The target is the DNA-binding protein VF530 from Pseudoalteromonas, and the chain used here may be only one domain of it. The site is built mostly from helices, with loops at its edges. It mixes exposed aromatic and greasy surface (Trp60, Tyr84, Leu86, Pro87) with charges of both signs: acidic Asp63, Asp81 and Asp121 sit close to basic Lys64, Lys117, Lys120 and Arg124.

Target sequence: MSNEELFGNNPLQGVKLEQVVSELVDQYGWELLHAYLQLNCFKNNPDLKSAAKFLRKTQWAQDKVENFYLYRLKNLPKPDDVQYQLPPRDRVIPEDHKPGEPCELSFSDAKRIQAKKEAKDRARTRKQRSNETNPWGN

The binder is a 67-residue minibinder of four helices. Helix 1 supplies much of the contact, the loop after it adds polar and acidic residues, and helices 2 and 4 contribute mainly arginines.

Starting binder sequence: GPSEAVRRALRFAEYLNHNNDDEDEDEDARRFARILSELGSERDRVLEPLRLNPRLLARVLAYLAAQ

Modelled complex:
Amino acid sequence: MSNEELFGNNPLQGVKLEQVVSELVDQYGWELLHAYLQLNCFKNNPDLKSAAKFLRKTQWAQDKVENFYLYRLKNLPKPDDVQYQLPPRDRVIPEDHKPGEPCELSFSDAKRIQAKKEAKDRARTRKQRSNETNPWGN
Amino acid sequence: GPSEAVRRALRFAEYLNHNNDDEDEDEDARRFARILSELGSERDRVLEPLRLNPRLLARVLAYLAAQ
């Protein structure tokens, strides 16, 4: 089975990483992307080449950006568990999953998501410090 | 070197560690527990590096304990 038959419905197929970033920036702008993705390459003096360079060397960041491209910009239905476990470029997108209009995003929603995550992280850190005062579990 | 399944599991774990979207947090832990169950004897090769990601490890262990 050829790559075209397996991956032909994947919007990432044949799209260079710099082009992925370019399309995201054209739709959302650097600041909104930073608010959602929390990547420093989108924050200070961002540009397409430097962002693409960082993403090529940082697999988890590339996965974040490419997941955002598929499910926010292209607004595809969420993948099943088997496909979700694969890097976004390796996913087989069902023929009945078609790109839609880009998701509408907002700074207020991005801030809500980040505040919730930060609150969870603070609570978890507090618990870990309490447990570390007695490493034997008593 | 580690098998392709182990490498993919570790890449997915690292992505989850940096994922900012908490709406799917419990779903992601359940998915990762399922990956671990499919690895069989290679499971420890994935769990050992996760000691450096205590948030994800704690969620996965809680999920496994509920099985």

Every structure and every outcome described here is computed; nothing has been measured in an assay. Each step is compared with the working design, meaning the best one so far.

The first step is N19A. Asn19 sits in the loop after helix 1 and makes only marginal contact with the target's Tyr84. Predicted binding is reduced, and the working design stays as it is. Ala19 grazes the target's Lys117 instead. The change in contact is too small to explain the result, though losing a polar side chain in this loop may play a part.

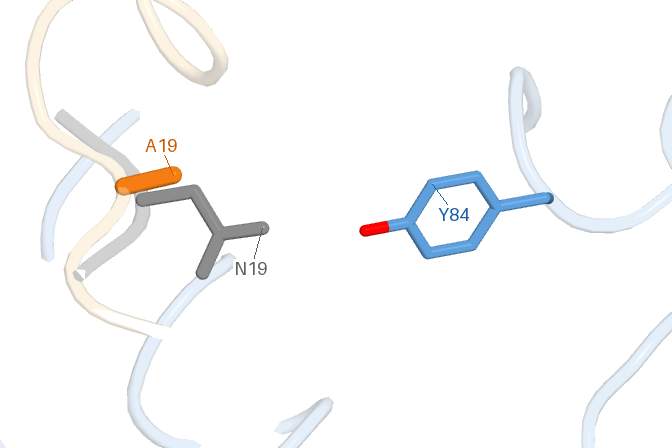
Close-up of N19A, with the old side chain in gray, the new one in orange and the target's Tyr84 in blue. Throughout, dashed lines are the polar contacts of just the one model drawn; a bond that most other predictions lack is treated as absent in the text.

The next step pairs two mutations, H18Y + I35R. His18, near the end of helix 1, lies against the target's Trp60, and its backbone hydrogen-bonds to Lys64. Ile35, on helix 2, rests on Gln85. The pair is predicted to bind much more weakly and is not kept. The model no longer places the binder reliably, so the new contacts can't be read. Swapping greasy Ile35 for a charged arginine is a plausible cost, but the two changes can't be separated.

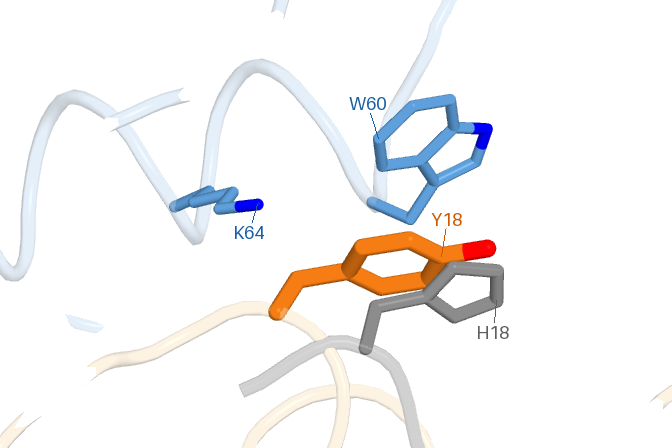
Close-up of H18Y, with the target's Trp60 and Lys64.

N20Q follows. Asn20, in the loop, hydrogen-bonds to the target's Lys64 and lies against Gln114 and Lys117. The mutation is predicted to diminish binding, so Asn20 stays. Glutamine keeps the same amide group on a longer side chain, yet the predicted placement becomes uncertain. Perhaps the extra length doesn't fit where asparagine does.

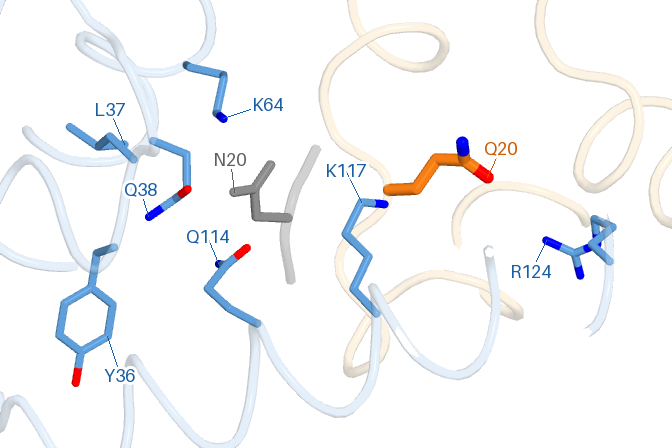
Close-up of N20Q, the variant laid onto the earlier design's pose, with the target's Tyr36, Leu37, Gln38, Lys64, Gln114, Lys117 and Arg124.

The step after that is E14K, which reverses a charge on helix 1. Glu14 packs against the target's Trp60. The predicted effect is negative, and the working design is unchanged. Lys14 has only slight contact with Trp60, so lost packing is the likeliest reason the contacts offer.

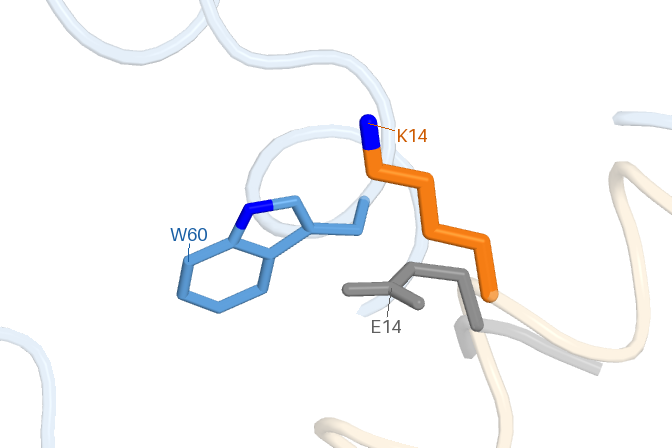
Close-up of E14K, with the target's Trp60.

Y15D comes next. Tyr15, also on helix 1, spreads across the target's Asp63, Lys64 and Asn67. With aspartate there, predicted binding is reduced, and Tyr15 is retained. No dependable pose is available for the variant. Aspartate is much smaller than tyrosine and brings a negative charge near Asp63, so both lost contact surface and repulsion could contribute.

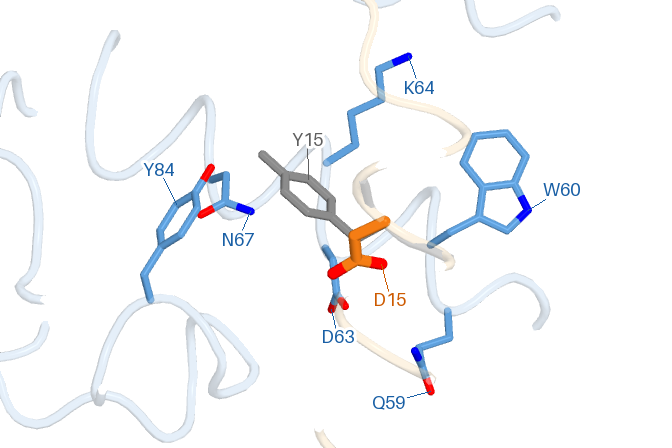
Close-up of Y15D, with the target's Gln59, Trp60, Asp63, Lys64, Asn67 and Tyr84.

At the neighboring contact, the step is R11V. Arg11 packs on the target's Gln59 and Pro87 and forms a salt bridge with Asp63. The variant is predicted to bind more weakly and is dropped. Its placement is unreliable, but valine has no charge and cannot form that salt bridge, which probably accounts for some of the loss.

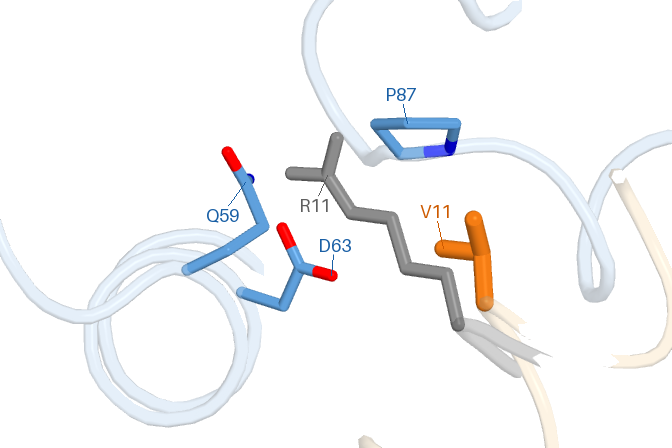
Close-up of R11V, with the target's Gln59, Asp63 and Pro87.

H18I returns to position 18, this time alone. In the working design His18 still packs on the target's Trp60 while its backbone bonds to Lys64. Predicted binding is greatly reduced, and histidine remains. The pose is again too uncertain to show new contacts. Isoleucine is greasy but neither aromatic nor polar, so it may be a poor substitute for histidine beside Trp60.

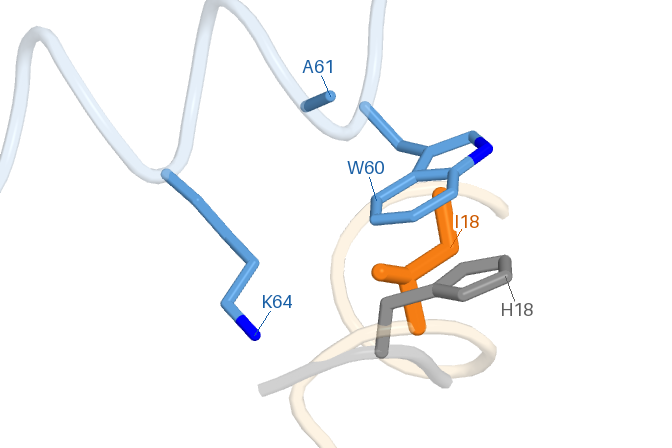
Close-up of H18I, the variant laid onto the earlier design's pose, with the target's Trp60, Ala61 and Lys64.

The following step combines R11L + P54R. Arg11 has the contacts already described, including the salt bridge to the target's Asp63, while Pro54, on helix 4, has no lasting contact with the target. Together they are predicted to diminish binding severely, and neither is carried forward. Leucine, like valine, cannot pair with Asp63, which fits the earlier result at this position. How much P54R adds is unknown, and the uncertain pose doesn't help.

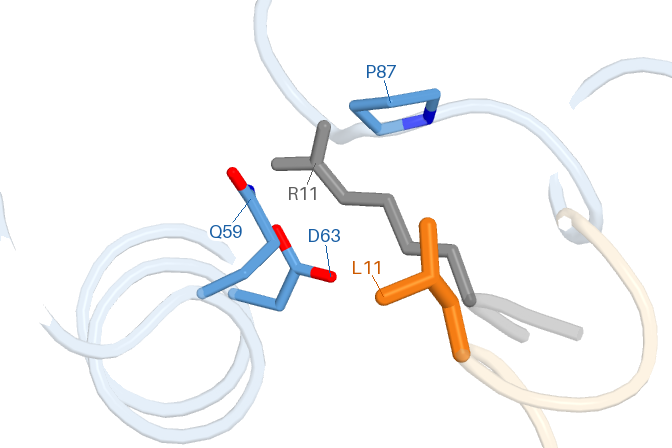
Close-up of R11L, with the target's Gln59, Asp63 and Pro87.

N20S + I35Y is another double. Asn20 provides the hydrogen bond to the target's Lys64, and Ile35 lies on Gln85. The predicted effect is negative, and both original residues stay. Ser20 has no steady contact with the target, whereas Tyr35 still packs on Gln85. The shorter serine probably gives up the contacts of asparagine, although a cost from Tyr35 can't be excluded.

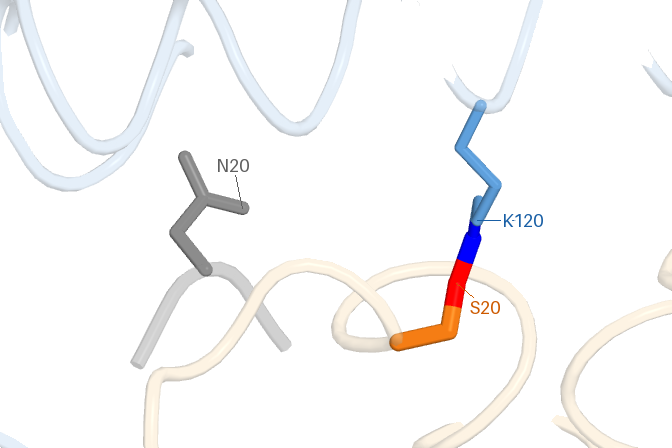
Close-up of N20S, the old binder laid onto the new pose, with the target's Lys120.

The next pair is R8Y + Y63H. Arg8, early in helix 1, packs on the target's Leu86; Tyr63, on helix 4, has no steady target contact. Predicted binding is improved, and both mutations enter the working design. Tyr8 covers Pro87 as well as Leu86 and adds a hydrogen bond to Asp90. An aromatic ring with a polar hydroxyl suits a patch that is part greasy, part acidic. His63 still makes no steady contact with the target, but its share of the gain is untested.

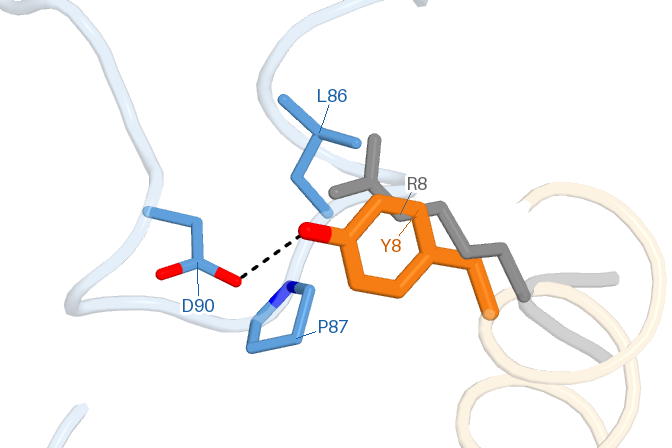
Close-up of R8Y, with the target's Leu86, Pro87 and Asp90.

P49V changes a residue on helix 3. Pro49 has no steady contact with the target, and neither does its replacement. Predicted binding is essentially unchanged, so the mutation isn't adopted. That is consistent with a position away from the interface.

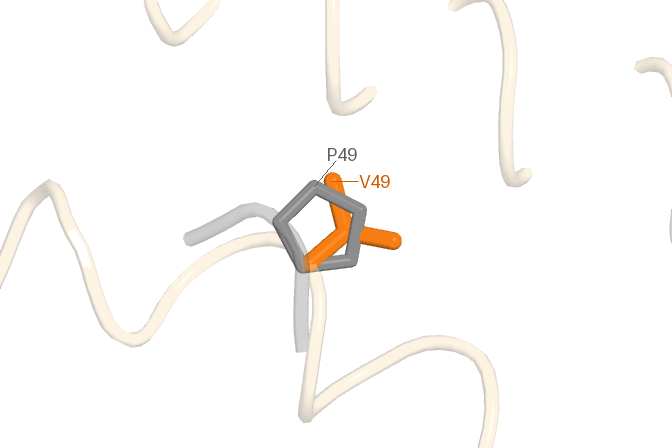
Close-up of P49V, where no target residue is close enough to be drawn.

Next come R11E + L61K. Arg11 still holds its place near the target's Asp63, Gln59 and Pro87, while Leu61, on helix 4, has no steady target contact. The double mutant is predicted to bind far more weakly, and the working design keeps both original residues. No trustworthy pose emerges. Glu11 would put a negative charge near Asp63, where arginine's positive charge is attracted, so repulsion is a reasonable suspicion. L61K may also do harm of its own.

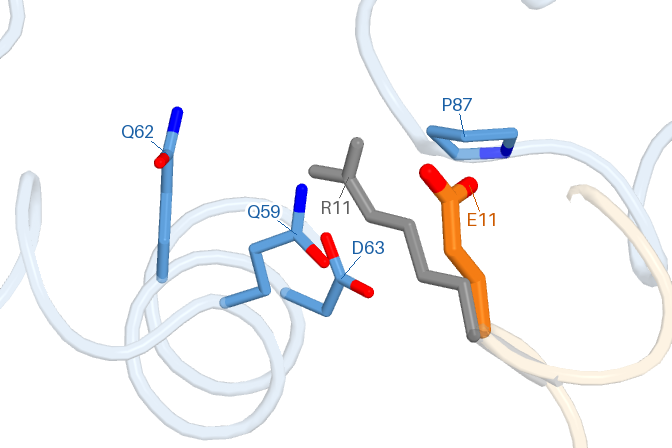
Close-up of R11E, the variant laid onto the earlier design's pose, with the target's Gln59, Gln62, Asp63 and Pro87.

F12W enlarges an aromatic side chain on helix 1. Phe12 packs on the target's Tyr84 and Gln85. Predicted binding is reduced, and Phe12 stays for now. Trp12 touches the same two residues, and the binder's Glu23 even gains a salt bridge to Lys78, so the contact list doesn't explain the loss. Tryptophan's extra bulk may be hard to accommodate.

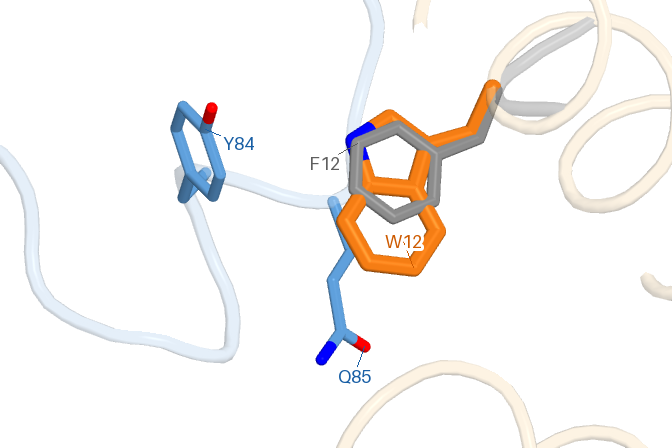
Close-up of F12W, with the target's Tyr84 and Gln85.

F12L takes the same position toward a smaller, non-aromatic side chain. Phe12 starts from the same packing on the target's Tyr84 and Gln85. This mutation is predicted to boost binding strongly, and it joins the working design. Leu12 itself packs only on Tyr84, but contacts appear around it: Arg11 now packs on Asp63, Asn20 on Gln38, and Asp28 hydrogen-bonds to Tyr84. A smaller side chain may let its neighbors settle closer to the target.

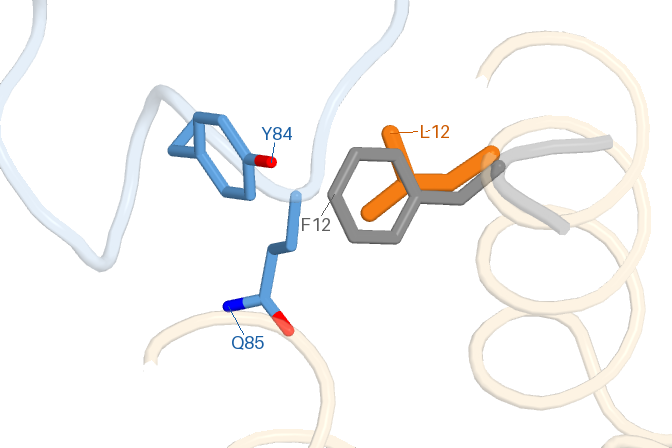
Close-up of F12L, with the target's Tyr84 and Gln85.

L52E places a charge on helix 3, where Leu52 has no steady contact with the target. Predicted binding is about the same, and the mutation isn't kept. Glu52 makes no steady contact either. Elsewhere, Asp22 and Asp24 gain salt bridges to the target's Lys120 and Lys78, while Arg55 no longer packs on Arg124 or sits beside its like charge. These shifts bring no clear net benefit.

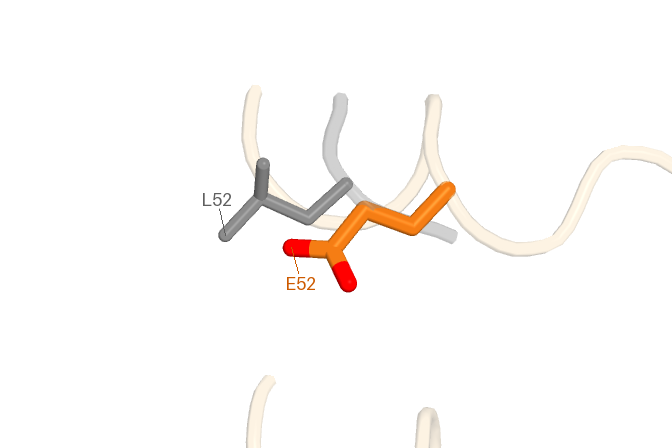
Close-up of L52E, where no target residue is close enough to be drawn.

E23I moves to the acidic loop. Glu23 has no steady target contact in the working design. Predicted binding is sharply reduced, and glutamate stays. The pose is not dependable and there was no contact to lose, so the interface gives no direct explanation. Putting a greasy side chain into a highly charged loop is one possible cause.

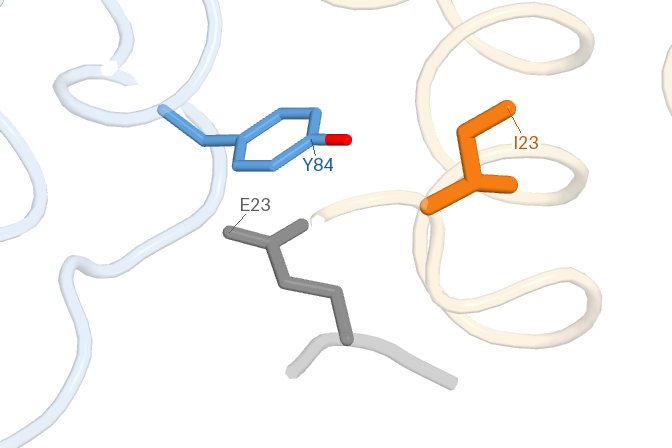
Close-up of E23I, the variant laid onto the earlier design's pose, with the target's Tyr84.

E23L tests another greasy residue in place of the same glutamate, which still has no steady contact with the target. The variant is predicted to bind more weakly, and the working design is unchanged. Leu23 finds no steady contact either. The contacts again leave the result unexplained, though it agrees with the idea that this loop prefers a polar or charged residue here.

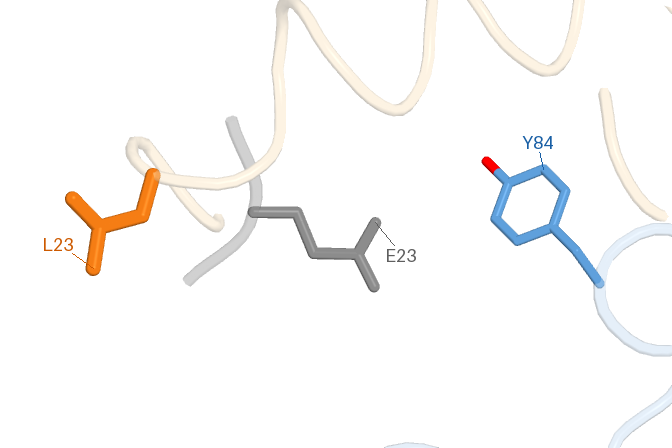
Close-up of E23L, with the target's Tyr84.

The last step is L12W + I35V. Leu12 packs on the target's Tyr84, and Ile35 now covers both Tyr84 and Gln85. The pair is predicted to diminish binding heavily and is rejected. Trp12 reaches Tyr84 and Gln85, but Val35 keeps only Gln85. Asn20 loses its contacts with Gln38 and Lys64, and Arg31 its hydrogen bond to the backbone of Pro79. Tryptophan's bulk may again disturb its neighbors, though the smaller Val35 could share the blame.

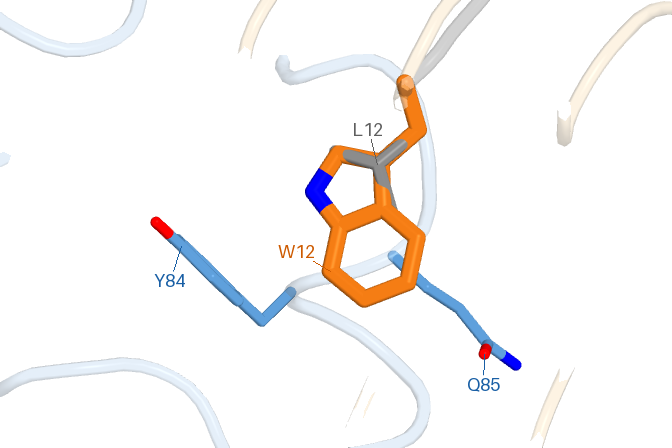
Close-up of L12W, with the target's Tyr84 and Gln85.

The best design overall is therefore the start plus R8Y, Y63H and F12L, and it is predicted to bind much more tightly than the start.

Final binder sequence: GPSEAVRYALRLAEYLNHNNDDEDEDEDARRFARILSELGSERDRVLEPLRLNPRLLARVLAHLAAQ

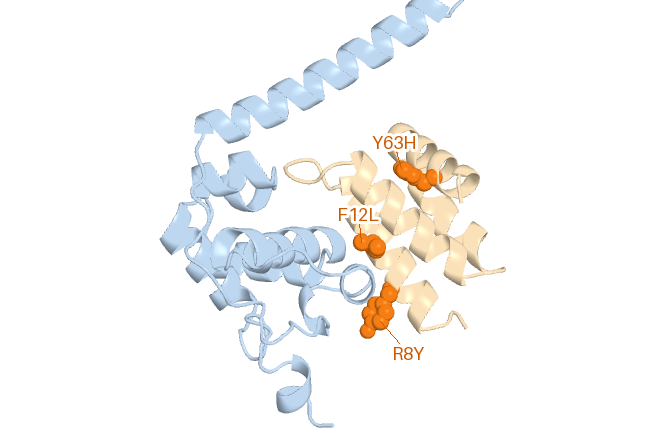
The whole final complex, with the target in pale blue, the binder in pale orange, and the side chains that differ from the start shown as orange spheres.

Taken together, the predictions favor a binder whose first helix does most of the work. Position 8 appears to suit an aromatic side chain with a polar group, able to cover the target's Leu86 and Pro87 and bond to Asp90, though that gain came together with Y63H. Position 11 calls for a positive charge facing Asp63; valine alone is worse, and leucine and glutamate fare worse still in combinations. Position 12 favors the modest, greasy leucine against Tyr84 over phenylalanine, and tryptophan loses out both times it appears. Glu14 and His18 are best kept against Trp60, and Tyr15 beside Asp63 and Lys64.

In the loop, asparagine at 20 looks better than glutamine, and probably better than serine, for reaching Lys64. Greasy residues at 23 are best avoided, even though the contacts don't say why. On helix 2, Arg31 and Arg34 form salt bridges with Asp81, and on helix 4 Arg55 does so with Asp121; these fit the target's acidic spots but were never tested by mutation. Isoleucine at 35 packs on Tyr84 and Gln85, and its replacements appear only in losing pairs, so its own importance remains open. Changes at 49 and 52, away from the target, make little predicted difference.